Researcher: This site poses a mixed chemical problem. Lysines stand among greasy and aromatic side chains on β-strands, so a binder must answer positive charge and cover oily surface at once. The target is a DUF1934 domain-containing protein from Bombilactobacillus, and the binder is a nanobody. Residues are numbered sequentially along each chain as shown.

Target sequence: MAILIDIEGVILTERQAQKVQVQLAIQTRQNGQQDNYGVTEIGQAVKIGPQLYLRYQETAGEQEVKVLFKIAADNLLTIKRSVKNQSPTKLVFSRLQDQIINYPTDYGDLILITHTKKMRLLIAQAPLLGKIDLEYSLRSPNGLIGDYNLRLLFKS
Starting nanobody: EVQLVESGGGLVQPGGSLRLSCAASGFTISNYDMAWFRQAPGKEREFVAESFADGGTVYGASVVGRFTMSRDDSKNTVYLQMNSLRAEDTAVYYCAADDDSYDDLPTDYWGQGTLVTVSS

In silico complex, binder last:
């Protein structure tokens, strides 16, 4: 069971940002090709209301990418990625059902569908430690975009 | 001072419809992700719907296909149209605003809630 619910009453979660080390590993399978990506960064974790936020910045590759994870008590995980001079992308994941993300664009609506195969969220306090294990597929109306395995560890 | 004020709750029969409103003051909703949550007696708060500031909408499993969230930036208000209501939709419904800014600490505002009772 995810431990997100246990953090609602803890005083350390009342808008106190904590510096954390973030370790991220992503395996991607797209069009029969596999790719692996990993980073270690310094970021911040903070609880605001019923939600836990984790933010950090990636400098891997040739672009700076701001990353925000939002973990809601209802087993909803949102990942926002912001790249300079580009519209941010948001993906939403739920263990309970597919999530449909609809973005209006100049060329019509962009529809993305997340299908969560596995989501395990573990948050521990004193010291702050969190683990995210997420396995999902991403689809559009044109079919499967890819399969992904994301693992993230953050700790103070 | 920032406020979110929910309205439109009440008693409705199963299969009926109800529209909730959430009026914001002290900030403009155009830069915020706006959300609805609900809490039934004896249960934890449950995600209902979220409308992202940059466009896009997501719904919780229990309401998808029956509820529609919308926003009117000119009135600084969000709405939740609830159709095909069921007894299990009985709850206090809360509006929330969330500034998912990376550069500042996220800002999270909550309303006081409005009660929806679905009963024969």
């Amino acid at each position: 069971m995810a431990i997100l619910i246990d953090i609602e009453g803890v005083i350390l979660t009342e808008r106190q940002a904590q510096k954390v080390q973030v370790q991220l590993a992503i395996q991607t399978r797209q069009n029969g090709q596999q790719d692996n990506y990993g980073v270690t960064e310094i970021g911040q974790a903070v609880k605001i209301g019923p939600q836990l936020y984790l933010r950090y910045q990636e400098t891997a590759g040739e672009q700076e990418v701001k990353v925000l994870f939002k973990i809601a008590a209802d087993n909803l995980l949102t990942i926002k990625r912001s790249v300079k001079n580009q519209s941010p992308t948001k993906l939403v994941f739920s263990r309970l059902q597919d999530q449909i993300i609809n973005y209006p664009t100049d060329y019509g609506d962009l529809i993305l569908i997340t299908h969560t195969k596995k989501m395990r969220l573990l948050i521990a306090q004193a010291p702050l430690l969190g683990k995210i294990d997420l396995e999902y597929s991403l689809r559009s109306p044109n079919g499967l975009i890819g399969d992904y395995n994301l693992r993230l560890l953050f700790k103070s | 001072e920032v406020q979110l004020v929910e309205s439109g709750g009440g008693l409705v029969q199963p299969g009926g419809s109800l529209r909730l409103s959430c009026a914001a003051s002290g900030f403009t909703i155009s830069n915020y992700d706006m959300a609805w949550f609900r809490q039934a007696p004896g249960k934890e708060r449950e995600f209902v719907a979220e409308s992202f500031a940059d466009g896009g909408t997501v719904y919780g499993a229990s309401v998808v296909g029956r509820f529609t969230m919308s926003r009117d930036d000119s009135k600084n208000t969000v709405y939740l149209q609830m159709n095909s209501l069921r007894a299990e939709d009985t709850a206090v419904y809360y509006c929330a605003a969330d500034d998912d800014s990376y550069d500042d600490l996220p800002t999270d505002y909550w309303g006081q809630g409005t009660l929806v009772t679905v009963s024969s």

How does the starting design meet that surface?

Modeller: Mostly with acids. In the modelled complex, binder D33 in CDR1 pairs with target K90, E50 in CDR2 and D98 and D100 in CDR3 pair with K70, and D103 pairs with K66. Binder Y102 lies over target R55 and K66, while P106 covers I48 and Y53. Poses and effects alike are computed, not measured: each reported effect rests on how a structure prediction model scores the interface.

Researcher: The first round is D54→T/V58→L, both in CDR2. What do the old residues do?

Modeller: D54 only grazes target P88 and K90, and V58 rests on Q99. With both mutations, predicted affinity falls, and the template stays as it was. The model gives no trustworthy placement for either new side chain. Threonine lacks aspartate's charge and leucine is bulkier than valine, but this round can't say which matters.

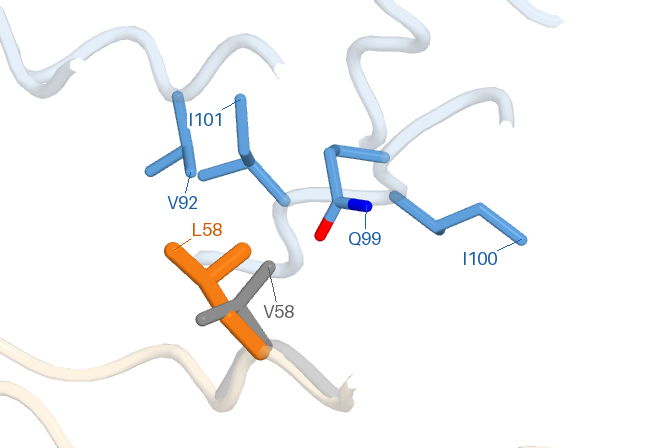
V58→L, with the old side chain gray, the new one orange and target residues V92, Q99, I100 and I101 blue, the variant laid onto the earlier design's pose. Here and below, any dashes link polar atoms that lie close in one sampled model; a bond that most other predictions lack is treated as absent in the text.

Researcher: Next is E50→Y/P106→W, one mutation in CDR2 and one in CDR3.

Modeller: E50 holds a salt bridge with target K70, and P106 sits against I48 and Y53. The double mutant is a poorer predicted binder, so neither mutation is kept. Its contacts can't be read with confidence. One likely cost is the negative charge facing K70, which tyrosine cannot replace, though the tryptophan may share the blame.

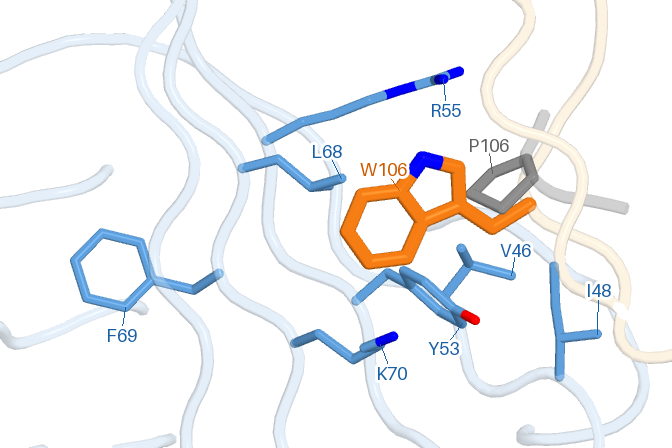
P106→W near target residues I48, Y53, R55 and K70, the variant laid onto the earlier design's pose.

Researcher: Now V58→I alone, where valine touches target Q99.

Modeller: It ranks lower than the template, and V58 stays. The new contacts are too uncertain to interpret. Since isoleucine is as greasy as valine but larger, I infer that bulk is the trouble at 58.

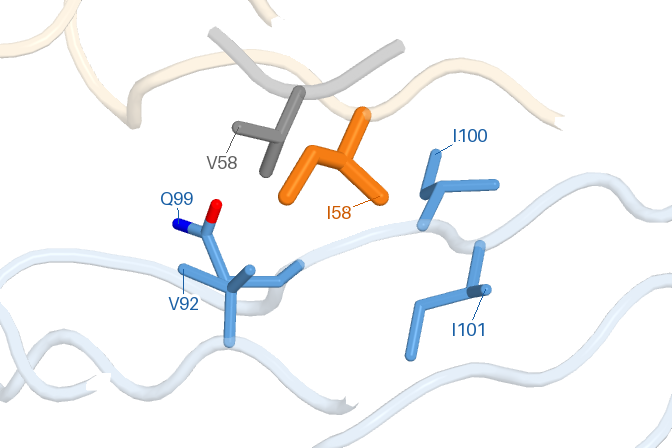
V58→I beside target residues V92, Q99, I100 and I101.

Researcher: What about D33→I in CDR1? The aspartate pairs with target K90.

Modeller: The mutation is predicted to weaken binding, so D33 remains. No dependable pose shows where the isoleucine goes. The simplest inference is electrostatic: a neutral, greasy side chain cannot form a salt bridge with a lysine.

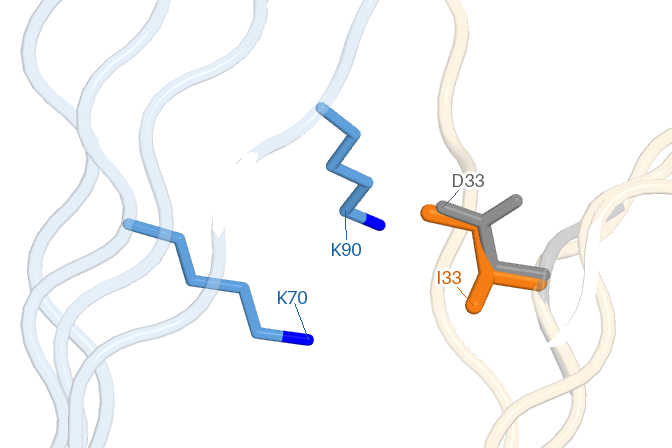
D33→I facing target residues K70 and K90.

Researcher: The following round is G56→L/V58→I, again in CDR2.

Modeller: G56 lightly brushes target N102 and P104, and V58 still touches Q99. The modelled interaction gets weaker, and the template is unchanged. Neither replacement has a reliable set of contacts. V58→I already does worse alone, so this result need not count against G56→L; added bulk at 58 may be enough.

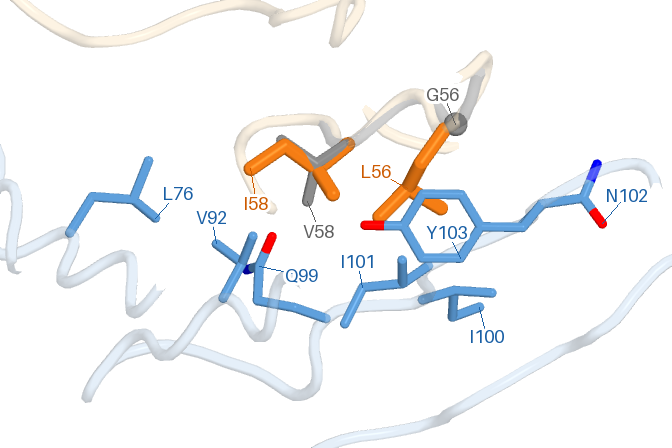
G56→L/V58→I near target residues Q99, I101, N102 and Y103, the variant laid onto the earlier design's pose.

Researcher: And D54→E/D108→F? That changes CDR2 and the end of CDR3.

Modeller: D54 has its faint contact with target P88 and K90. D108 makes a backbone H-bond to R15 and touches I48. Together the mutations raise predicted affinity by a large margin, and both enter the template. E54 now forms salt bridges with K80 and K90 and rests on Y103, while F108 covers I48, P50 and Q51. The pose shifts too, and Y59 gains a backbone H-bond to Q97. A longer acid reaching lysines and an aromatic ring on greasy surface both make sense, but their shares can't be separated.

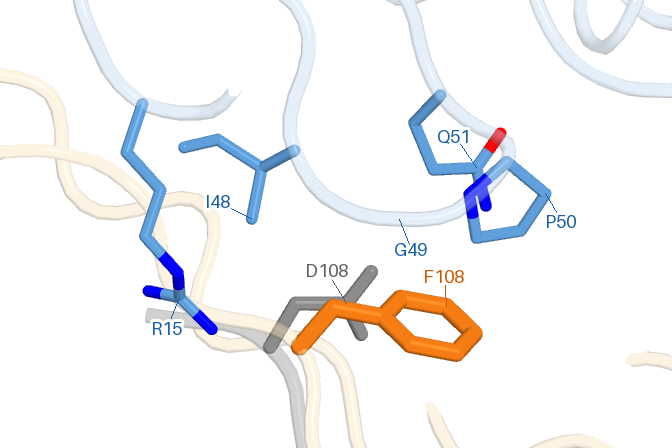
D108→F over target residues I48, P50 and Q51, with R15 nearby.

Researcher: On that template, D33→T/Y102→Q comes next.

Modeller: D33 now pairs with target K70 and K90. Y102 lies across R55, Y56, Q57, K66 and V67, and its side chain H-bonds to the backbone of Y56. The pair is a poorer predicted binder and is dropped. T33 makes only slight contact with K90, and Q102 keeps just a backbone H-bond, now to K80. The pose moves, and E54 loses K80 and Y103. A plausible cause is the loss of both a charge and an aromatic ring, in proportions this round can't settle.

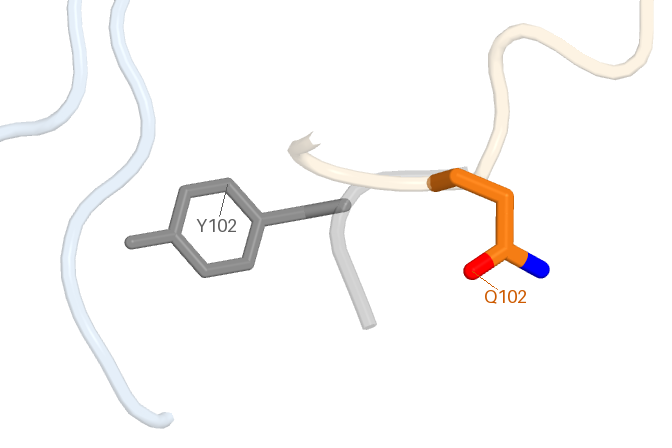
Y102→Q, the old binder laid onto the new pose, with no target residue close enough to be drawn.

Researcher: Position 58 returns with V58→A. Valine currently touches target L76 and Q99.

Modeller: This single mutation ranks far higher than the template, so A58 is carried forward. Alanine keeps L76 but gives up Q99. In the shifted pose, F52 reaches L76, and E54 gains a backbone H-bond with N102 while losing its salt bridge with K80. Leucine and isoleucine add bulk here and alanine removes it, so the likely reason is that a small side chain lets the neighbouring residues settle.

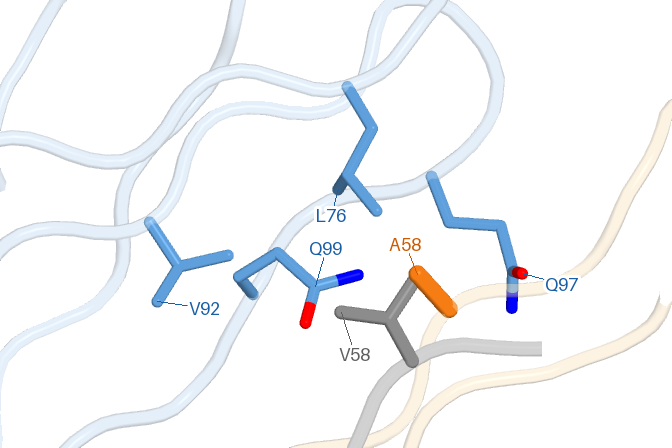
V58→A near target residues L76, V92, Q97 and Q99.

Researcher: Now D33→W/Y102→L.

Modeller: D33 pairs with target K70 and K90, and Y102 still spans R55 to V67. The double mutant is predicted to bind far more weakly, and the template holds. The new contacts can't be trusted. Tryptophan brings no negative charge to the lysines and leucine has no aromatic ring, so either loss could contribute.

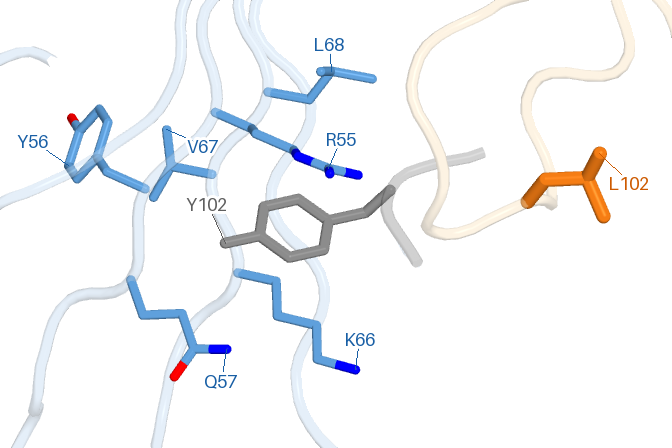
Y102→L near target residues R55, Y56, K66 and V67, the variant laid onto the earlier design's pose.

Researcher: Then E54→D/Y102→F, which shortens an acid and removes a hydroxyl.

Modeller: E54 pairs with target K90 and shares a backbone H-bond with N102; Y102 has the contacts just described. Predicted affinity falls sharply, so neither mutation is adopted. D54 keeps the K90 salt bridge but not the N102 bond. F102 turns to K66, V67, L68, K80, R81 and S82, and F108 loses P50. The shorter acid may be at fault, but the pairing leaves that open.

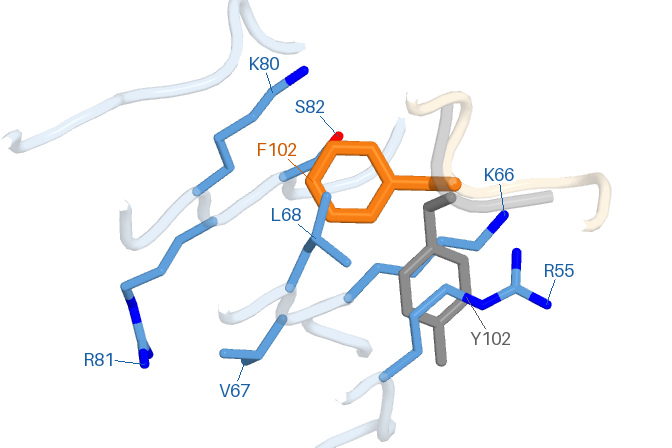
Y102→F against target residues K66, V67, L68, K80 and S82.

Researcher: What does F52→L/A58→L do, both in CDR2?

Modeller: F52 covers target L76, T78 and V92, and A58 touches L76. With two leucines the modelled interaction gets much weaker, and the template keeps F52 and A58. L52 touches K90 and Y103, and L58 meets V92 and I101. The pose shifts, and E54 no longer rests on K90. New greasy contacts clearly don't guarantee a better design. Bulk at 58 is again a likely problem, though losing the ring at 52 may add to it.

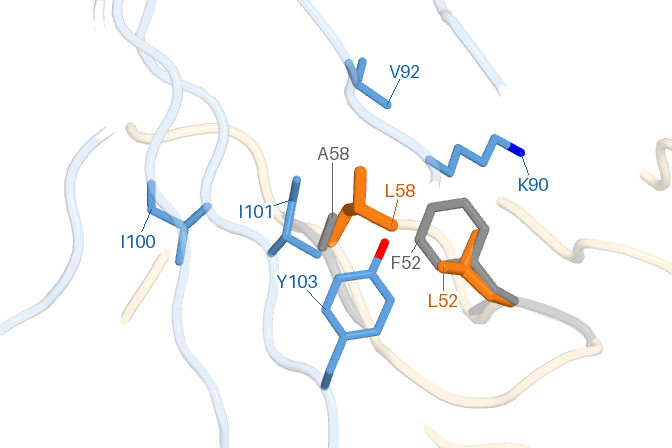
F52→L/A58→L near target residues K90, V92, I101 and Y103, the old binder laid onto the new pose.

Researcher: Next, Y102→F appears with a different partner: Y102→F/D104→R, both in CDR3.

Modeller: Y102 spans target R55 to V67, while D104 just reaches R55. The pair is a better predicted binder than the template, and both mutations are carried forward. F102 settles on K66, V67, L68, K80 and S82, and R104 makes a backbone H-bond to R55. The pose shifts, with E44 and E46 gaining H-bonds to N75 and Q97. Phenylalanine suits the greasy V67 and L68, but it makes nearly the same contacts in the losing E54→D pair, so those contacts alone don't explain the gain. Nor do they show what arginine's side chain adds.

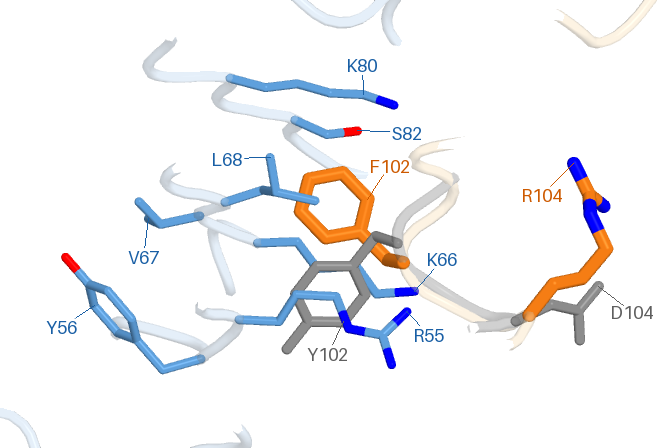
Y102→F/D104→R near target residues R55, K66, V67, L68 and K80.

Researcher: And F52→W? The phenylalanine now touches target K90, I101 and Y103.

Modeller: Predicted binding is essentially unchanged, so F52 stays. W52 keeps all three contacts and adds V92. Both side chains are aromatic, which may be why they are interchangeable here.

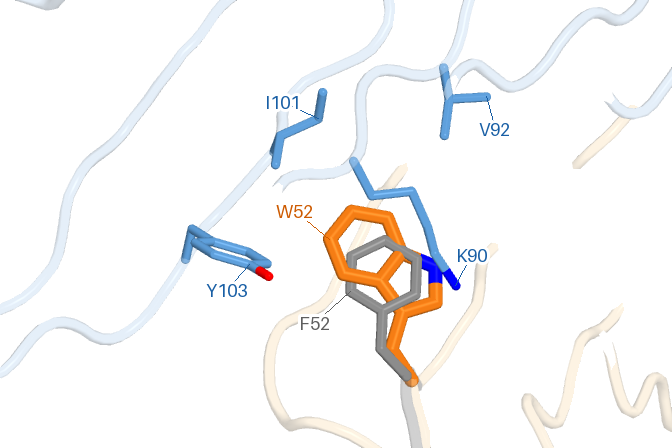
F52→W over target residues K90, V92, I101 and Y103.

Researcher: Does the picture differ for F52→W/T57→S?

Modeller: F52 has those same contacts, and T57 shares a backbone-to-backbone H-bond with target N102. This pair ranks about level with the template, which is retained. W52 still covers K90, I101 and Y103, and S57 keeps the N102 bond. D98 loses an H-bond to Q51, without a visible penalty. Serine leaves the backbone bond intact, which fits the flat result.

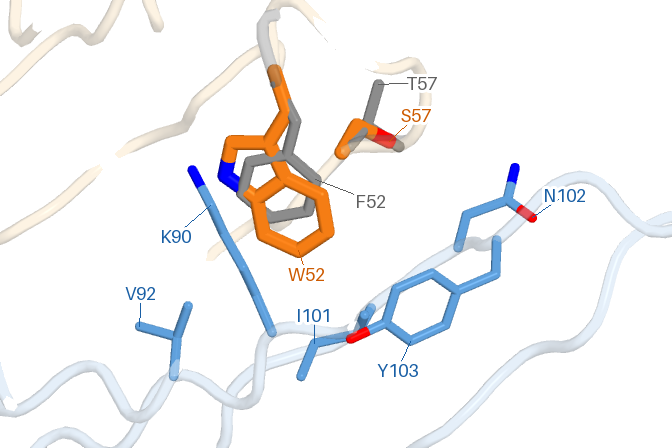
F52→W/T57→S near target residues K90, I101, N102 and Y103.

Researcher: Now F102→W, where phenylalanine covers target K66, V67, L68, K80 and S82.

Modeller: Predicted affinity barely moves, and F102 remains. W102 keeps the backbone H-bond to R55 but leans over R55, Y56, Q57 and K66. D103 loses its salt bridge with K66, and D100 loses a backbone H-bond to K80. Keeping an aromatic ring may offset those losses.

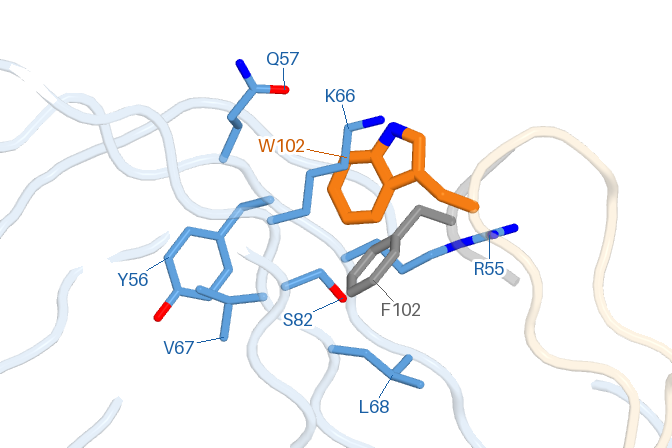
F102→W near target residues R55, Y56, Q57, K66 and L68.

Researcher: Which design stands at the end?

Modeller: The one carrying D54→E, V58→A, Y102→F, D104→R and D108→F. It ranks far higher than the starting nanobody.

Final nanobody: EVQLVESGGGLVQPGGSLRLSCAASGFTISNYDMAWFRQAPGKEREFVAESFAEGGTAYGASVVGRFTMSRDDSKNTVYLQMNSLRAEDTAVYYCAADDDSFDRLPTFYWGQGTLVTVSS

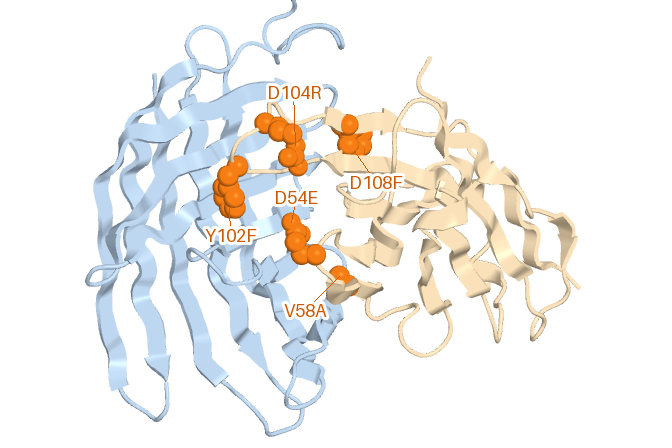
The whole final complex, target pale blue and binder pale orange, with the side chains that differ from the start as orange spheres.

Researcher: So what does this target want from a binder?

Modeller: The predictions favor acids facing the lysines: D33 toward K90, E50 and D98 toward K70, D100 toward K70, K80 and K90, and D103 toward K66. Every neutral replacement tried at 33 does worse, though only isoleucine is tested alone. E50 is replaced only alongside P106, so its own weight is unproven.

Position 58 gives the clearest lesson: keep it small. Alanine beats valine, isoleucine loses alone, and leucine appears only in losing pairs.

Aromatic rings are favored at 52, over K90, I101 and Y103, and at 102, over K66, V67 and L68. Phenylalanine and tryptophan perform alike at both, while the non-aromatic replacements all lose, always with a second mutation present. F108 over P50 and Q51 also looks useful, but it arrives with E54. Glutamate at 54 is the safer choice, although its final contact is with P88 rather than a lysine. R104 comes with F102, so its value is unresolved.

What to avoid, then, is neutralizing D33, adding bulk at 58, or judging a mutation by its new contacts alone.